Scientist: The target is the heat shock protein Hsp20 from Cyanophyceae: MLVRYNPWADMTAMQRQLESLFEDLQTPVFRTPAVELHETEDAINLKLELPGIEAKDIDIEVTENAVKVFAERQSEAKSDTRSEFYYGKFQRVIPLKTKVQNTAVKAEYKDGILNLTLPKTVEEKNKVVKVNIEQN

The starting nanobody, numbered sequentially rather than by an antibody scheme, is: QGQLVESGGGLVQPGGSLRLSCADAGDFSSSYNMAWYRQAPGKERELVARIILNTLIYYADFVKGRFTISRDNAKSTLYLQMNSLKPEDTAMYYCARRIPGSPDIFDYYWGQGTRVTVSA

Folding the sequences together gives this model.
């Protein structure tokens, strides 16, 4: 694991503080799905772990600098069922350090993983190309 | 304030086709999550199809490949292409747009509906 400055850590910590404060004041609650982020010259790719959720129960909002994911794992009313699964709402806000074309985002939900492809704006693509030409 | 205006309903024979349209006169740019619902007389409103970001699509089981949801962001319009229509598809069809930021992903603004009648 590389140790370097990561603005994700600052935003995640602040989000956790806010969520902890509201847990004491309100009937909560959502869980935060794990996320994997991979950035290329042209795009940001996100994967979110959302197993056991139907595509109709997922919603996504994208701005130029953030992704918000909402989901709900529905509980079926079954007698005689014991479960350690969490049933309820999931939410995740993922700040983006790179501007994206929020109208060109693609999403696919498969095998319990939500996959998002967020193309960078033309301005951001040019910056990455100039900095990382040797990677090609 | 977006208003949703459905059109394209009508009377059609079994096996026929209709294309429903939903014009969003409001802020379509914030409407990533849109859906078609239907309500037959005496029944509850049910989800037909839902589309997010033009690529994440859900169809109810009864659609069985007969309907196609799509959207045209430049025209601020949601579509439902309905093929191989059956008498069971007779219903009022509603366009729905998710209320942005709501924690309830089924919290929608609703159109007034367009009637589809499939009759021999």
């Amino acid at each position: 694991m590389l140790v370097r400055y990561n603005p994700w850590a600052d935003m995640t910590a602040m989000q956790r503080q806010l969520e902890s404060l509201f847990e004491d004041l309100q009937t909560p609650v959502f869980r935060t799905p794990a996320v994997e982020l991979h950035e290329t010259e042209d795009a940001i790719n996100l994967k979110l772990e959302l197993p056991g959720i139907e595509a109709k129960d997922i919603d996504i909002e994208v701005t130029e600098n953030a992704v918000k994911v909402f989901a709900e794992r529905q509980s079926e009313a079954k007698s005689d069922t014991r479960s350690e699964f969490y049933y309820g709402k999931f939410q995740r806000v993922i700040p983006l350090k790179t501007k994206v074309q929020n109208t060109a985002v693609k999403a696919e939900y498969k095998d319990g993983i939500l996959n998002l492809t967020l193309p960078k704006t033309v301005e951001e693509k040019n910056k990455v190309v100039k900095v990382n030409i040797e990677q090609n | 304030q977006g208003q949703l205006v459905e059109s394209g309903g009508g009377l059609v024979q079994p096996g026929g086709s209709l294309r429903l349209s939903c014009a969003d006169a409001g802020d379509f740019s914030s409407s990533y999550n849109m859906a078609w619902y239907r309500q037959a007389p005496g029944k509850e409103r049910e989800l037909v199809a839902r589309i997010i970001l033009n690529t994440l699509i859900y169809y109810a089981d009864f659609v069985k490949g007969r309907f196609t949801i799509s959207r045209d962001n430049a025209k601020s319009t949601l579509y439902l292409q309905m093929n191989s229509l059956k008498p069971e598809d007779t219903a009022m069809y509603y366009c729905a747009r998710r209320i942005p930021g709501s924690p309830d992903i089924f919290d929608y603004y609703w159109g007034q509906g367009t009637r589809v009648t499939v009759s021999a």

Colleague: The structures and binding effects here are all model predictions, so experiments might show something different.

Scientist: Does Y58R, in the binder's CDR2, improve or worsen binding?

Colleague: It is predicted to worsen it. The tyrosine rests against target K56, whereas the arginine variant has no reliable pose. A ring can lie along a lysine's hydrocarbon stem, and trading it for a positive charge may spoil that fit. The starting design remains the incumbent, the best so far.

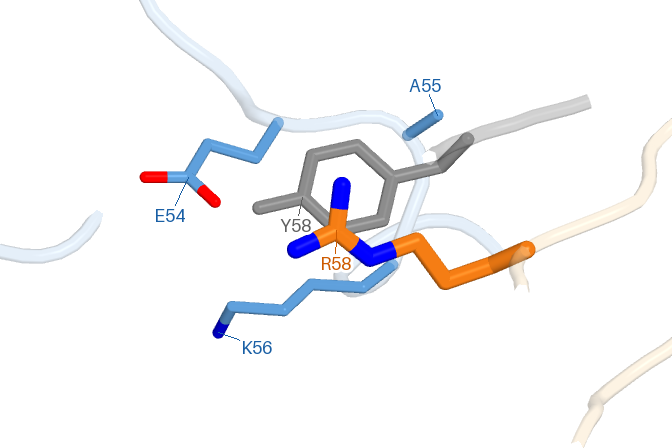
Y58R beside target E54, A55 and K56, with the old side chain gray, the new one orange and target residues blue. Dashes in these pictures mark polar contacts in a single prediction; some don't hold up in repeat predictions, and the text doesn't count them.

Scientist: What would you expect P100R in CDR3 to do to binding strength?

Colleague: Probably nothing. The proline only grazes target E61, and the arginine grazes E61 and T63 without forming a salt bridge. Binder R50 also stops packing against target K56. The change is not kept.

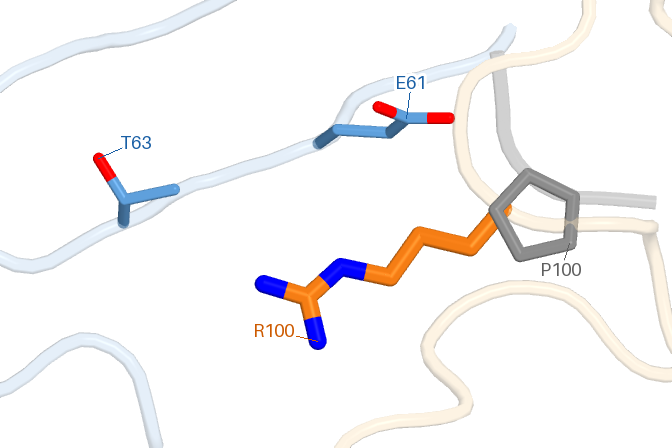
P100R with target E61 and T63.

Scientist: In which direction do S31I and F106H together push binding?

Colleague: Sharply upward, in the prediction. Binder position 31, in CDR1, has no lasting target contact either way. In CDR3, F106 only brushes target K56, D57 and Q74, while histidine hydrogen-bonds to D57, which phenylalanine's ring cannot do. That plausibly helps, though the pair does not isolate it. The gain comes despite binder Y32 losing its hydrogen bond to the target V62 backbone, and binder R98 its salt bridge to target E61. Both changes enter the incumbent.

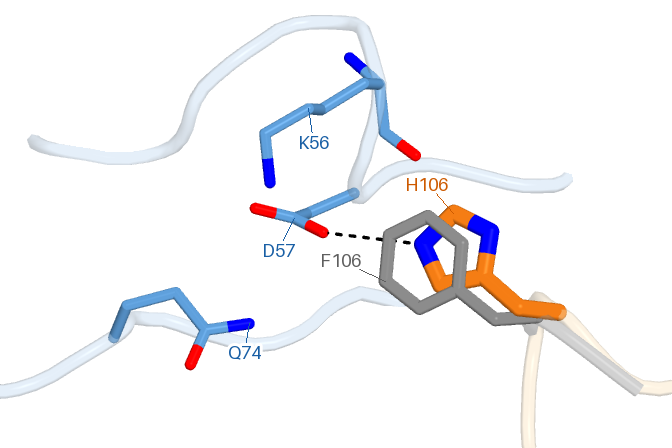
F106H with target K56, D57 and Q74.

Scientist: Rate L56S with P100N as positive, negative or null for affinity.

Colleague: Strongly negative, most likely. Binder L56 in CDR2 leans on target Y109, and the small, polar serine holds no contact. Its neighbours L53 and T55 lose their packing against target I60 and K106, respectively. Binder N100 now lies against target E61, and R98 regains its bridge there. I suspect the loosened CDR2 packing, but the changes cannot be separated. Neither is kept.

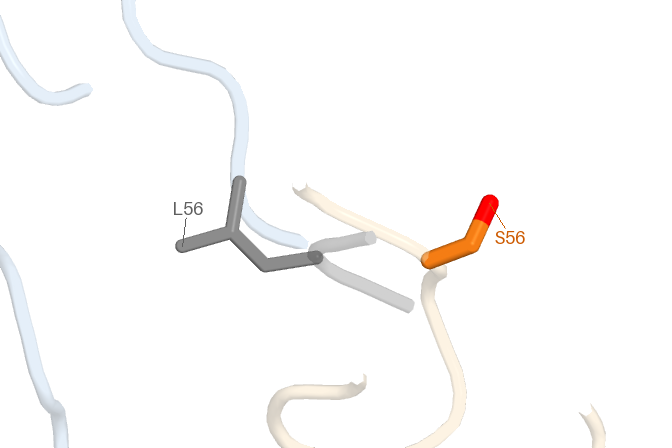
L56S, with the old binder laid onto the new pose and no target residue close enough to draw.

Scientist: Do I99L and I105L undermine what the incumbent already does well?

Colleague: Yes, predicted binding weakens. Binder position 99 only skims target E61 with either residue. Binder I105 covers target D57, D59 and F70, while leucine meets D57 and A71. Binder H106 loses its bond to D57 and R50 its packing on target K56, although R98 regains E61. Leucine's different branching may unsettle the neighbouring histidine, but I99L could contribute too. Both are dropped.

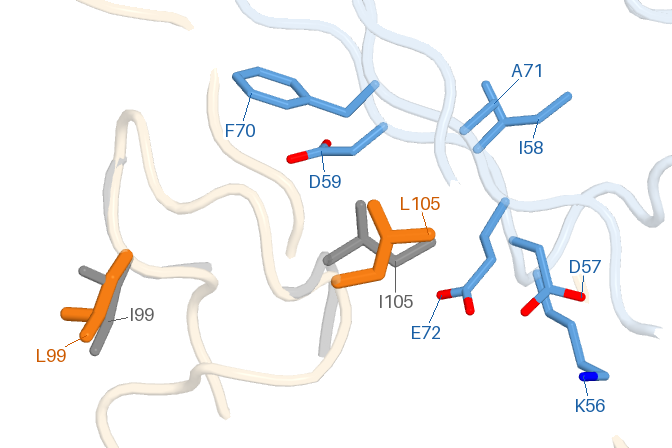
I105L and I99L with target K56, D57, D59, F70 and A71.

Scientist: Does F28I with the reversion I31S improve or worsen binding?

Colleague: Neither; it looks neutral in the model. Neither CDR1 position holds on to the target before or after. Since serine returns at no apparent cost, F106H probably supplies the earlier gain, unless F28I masks a loss. The incumbent stands.

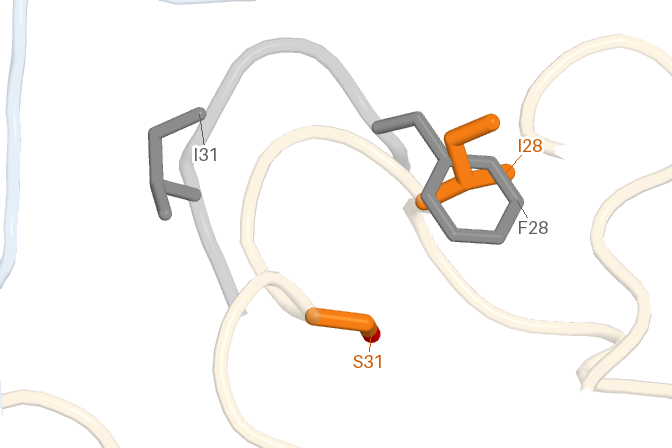
I31S and F28I, with the old binder laid onto the new pose and no target residue near enough to draw.

Scientist: What do you expect R98K to do to binding, if anything?

Colleague: Probably nothing. Like the arginine, lysine packs against target D59 and forms a salt bridge with it. It also bridges to target E61, and binder P103 settles against target F70, without a net benefit. Either long, positive side chain seems to suit this acidic strand. R98 stays.

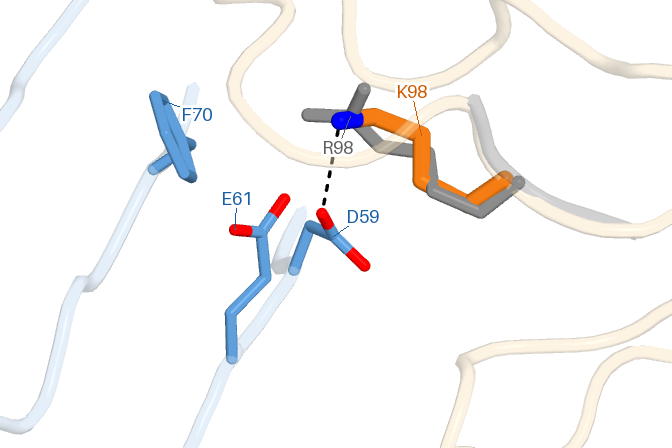
R98K with target D59, E61 and F70.

Scientist: Which way does H106Y push binding?

Colleague: Nowhere; predicted binding stays put. Tyrosine hydrogen-bonds to target D57 as histidine does. Both offer a donor that phenylalanine lacks, which may be what counts in this loop. The incumbent keeps H106.

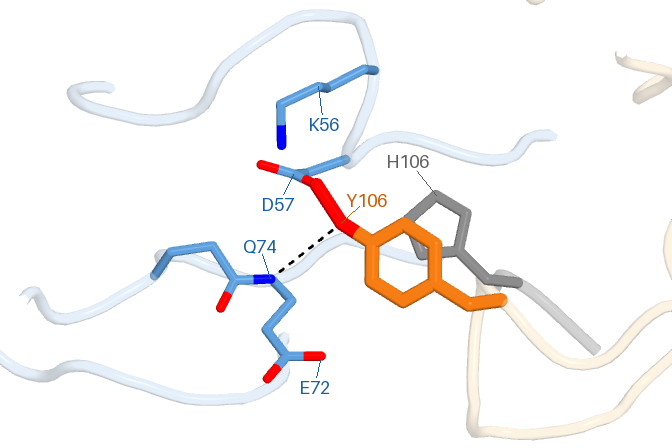
H106Y with target K56, D57, E72 and Q74.

Scientist: Is N33P in CDR1 positive, negative or null for affinity?

Colleague: Negative, the model suggests. The asparagine both touches target D59 and hydrogen-bonds to it. Proline keeps the touch but has no donor, and it also restricts the backbone; either could explain the decline. Binder Y32 gains packing on target E61, while binder R50 loses it on target K56. N33 stays.

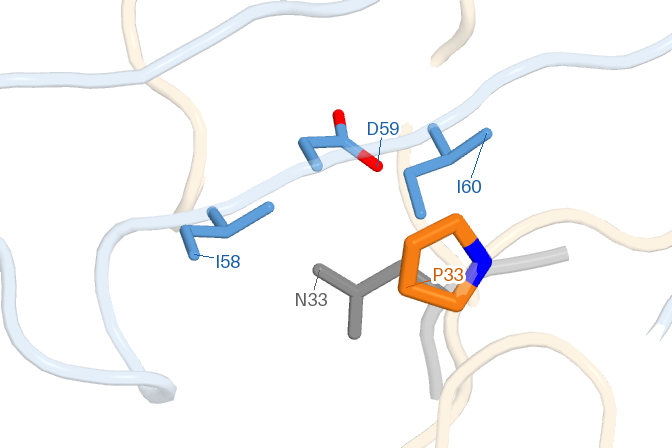
N33P with target I58, D59 and I60.

Scientist: Does Y58I undermine the incumbent's hold on the target?

Colleague: Yes, it is predicted to. Isoleucine still meets target K56 and adds A55, and binder R98 regains its bridge to target E61, but binder R50 no longer packs on K56. Since arginine also fares worse here, I infer that tyrosine's flat ring suits this lysine better than a charged or branched chain. Y58 stays.

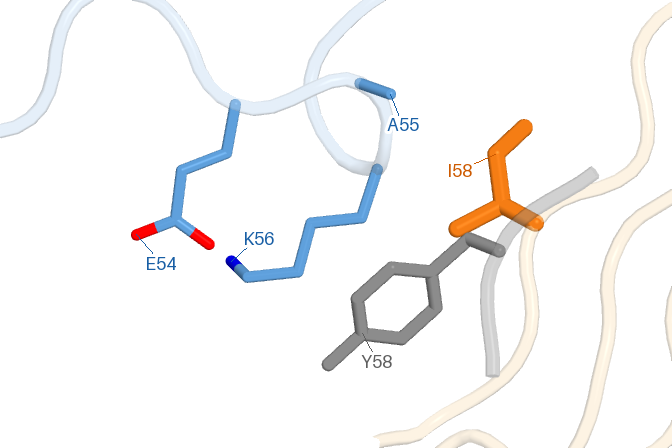
Y58I with target E54, A55 and K56.

Scientist: Can you tell me whether F28I with I99N improves or worsens binding?

Colleague: It worsens computed binding. Binder position 28 still has no stable contact, and 99 still only grazes target E61. Binder R50 loses its hydrogen bond to the target I58 backbone, yet binder Y32 gains contacts with target E61 and V62, and R98 bridges to E61. These mixed shifts do not clearly explain the result. Neither change is kept.

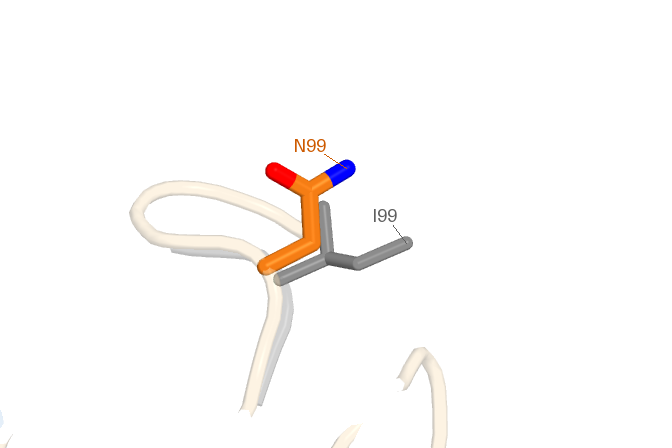
I99N, with no target residue close enough to draw.

Scientist: What would you expect from R98H together with G101R?

Colleague: Much weaker binding is expected. Binder R98's packing and salt bridge with target D59 give way to a hydrogen bond from the shorter, mostly uncharged histidine. Binder position 101 keeps its backbone bond to target E61, though arginine lacks glycine's flexibility. Elsewhere, binder L56 gains packing on target I58, and binder N73 bonds to the target T103 backbone. Lost charge pairing or a strained loop could be responsible. Both changes are dropped.

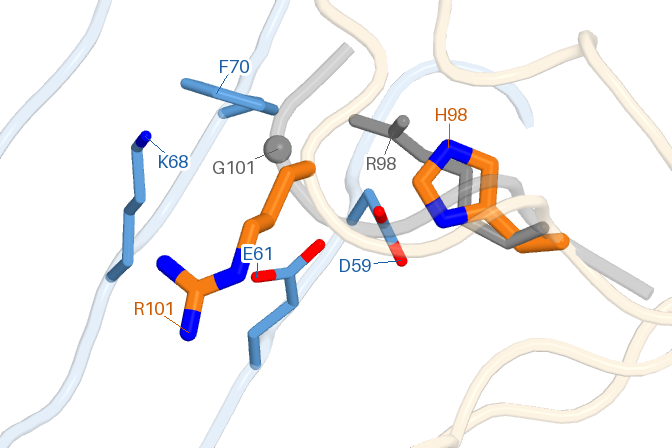
R98H and G101R with target D59, E61, K68 and F70.

Scientist: In which direction do T55Y and P100N push binding?

Colleague: Steeply downward, by prediction. Binder T55 lies against target K106 and hydrogen-bonds to the backbone of A107, while binder P100 hardly meets the target. The variant's pose is too uncertain to read contacts from. Tyrosine may be too bulky so close to a strand, but P100N now appears in two much poorer variants and cannot be cleared. The incumbent stands.

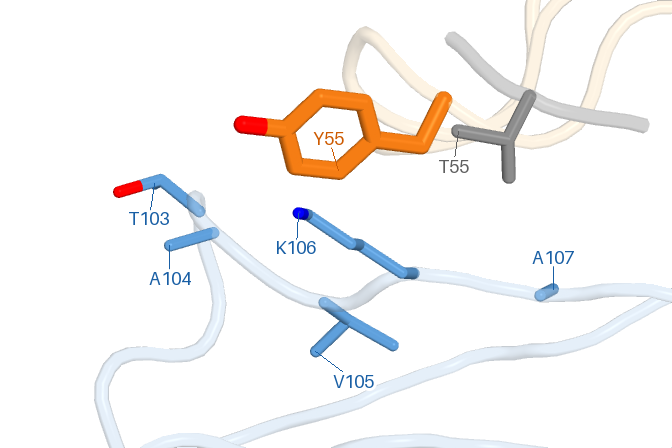
T55Y with target T103, A104, V105, K106 and A107.

Scientist: How would you rate T55I alone for affinity?

Colleague: Strongly negative, most likely. No dependable pose emerges, and here position 55 is isolated. Isoleucine branches like threonine but is larger and has no hydroxyl, so I infer that the site at target K106 and A107 prefers a compact side chain that can hydrogen-bond. T55 stays.

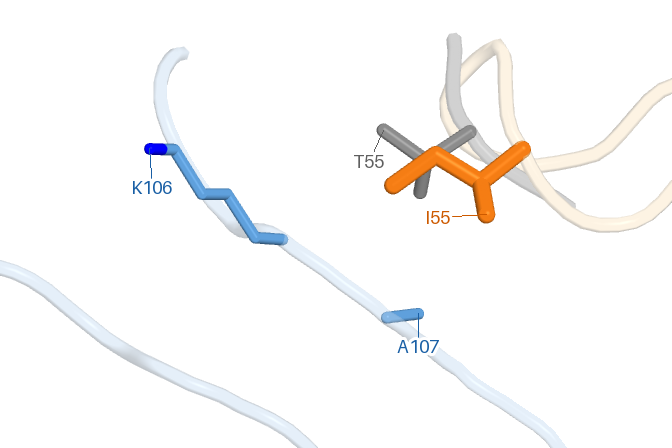
T55I with target K106 and A107.

Scientist: Does I105P undermine what the incumbent does well?

Colleague: No, it builds on it, with better predicted binding. Proline keeps the contact with target D57 and exchanges D59 and F70 for A71 and E72. Binder D104 now packs against target K89, although it also sits near the like charge of E72. Leucine makes a partly similar exchange in a poorer variant, so proline's advantage may lie in shaping the loop while preserving binder H106's bond to D57. I105P joins the incumbent.

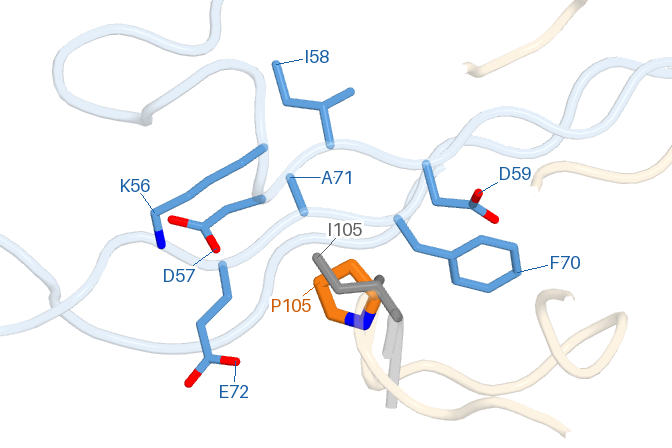
I105P with target D57, D59, F70, A71 and E72.

Scientist: With P105 in place, does H106Y improve or worsen binding?

Colleague: It greatly worsens modelled binding. Histidine now hydrogen-bonds to both target D57 and the K56 backbone, whereas tyrosine keeps no steady contact. Binder L47 and R50 lose their packing on K56, and binder L53 on target V62, though R98 regains E61. The same change is neutral beside I105, so perhaps the stiffer proline loop cannot accommodate the longer side chain. H106 stays.

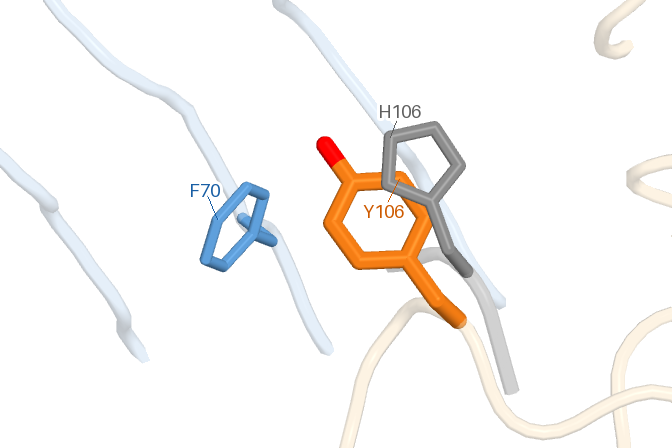
H106Y with target F70, the old binder laid onto the new pose.

Scientist: Which design is best overall?

Colleague: The one carrying S31I, I105P and F106H. It is predicted to bind far better than the start, with a confidently modelled interface: QGQLVESGGGLVQPGGSLRLSCADAGDFSSIYNMAWYRQAPGKERELVARIILNTLIYYADFVKGRFTISRDNAKSTLYLQMNSLKPEDTAMYYCARRIPGSPDPHDYYWGQGTRVTVSA

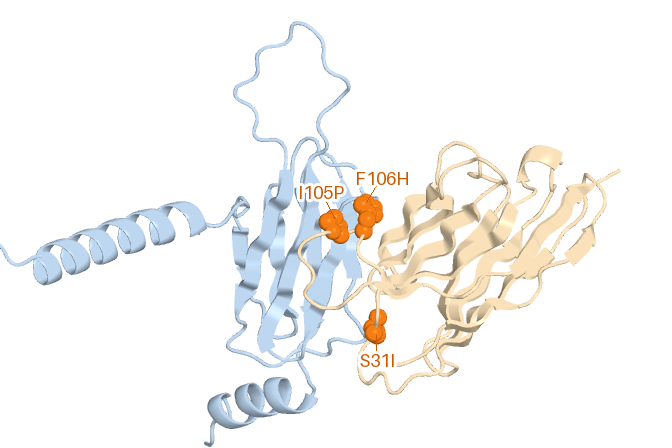
The whole final complex, with the target pale blue, the binder pale orange and side chains that differ from the start as orange spheres.

Scientist: What does this target want from a binder?

Colleague: The predictions favor hydrogen-bond donors and positive charge along the target's stretch from K56 to E61. Target D59 takes a hydrogen bond from binder N33 and salt bridges from binder R50 and R98, with lysine an apparent substitute at 98. R50 also bonds to the target's backbone, and binder G101 offers its own backbone to E61. Around target D57, the favored binder pair is proline at 105 and histidine at 106.

They also favor close packing. Binder L47 and the aromatic Y58 lie against target K56, hydrophobic binder I52 and L53 cover the patch of target I60, V62 and V105, and binder L56 rests on target E108. Binder position 55 prefers the small, hydroxyl-bearing threonine beside target K106 and A107.

In the binder, the predictions argue against larger residues at 55, arginine or isoleucine at 58, proline at 33, and tyrosine at 106 once 105 is proline. Serine at 56, histidine at 98, asparagine at 100, arginine at 101 and replacements for I99 are also suspect, although the evidence against them comes only from paired changes.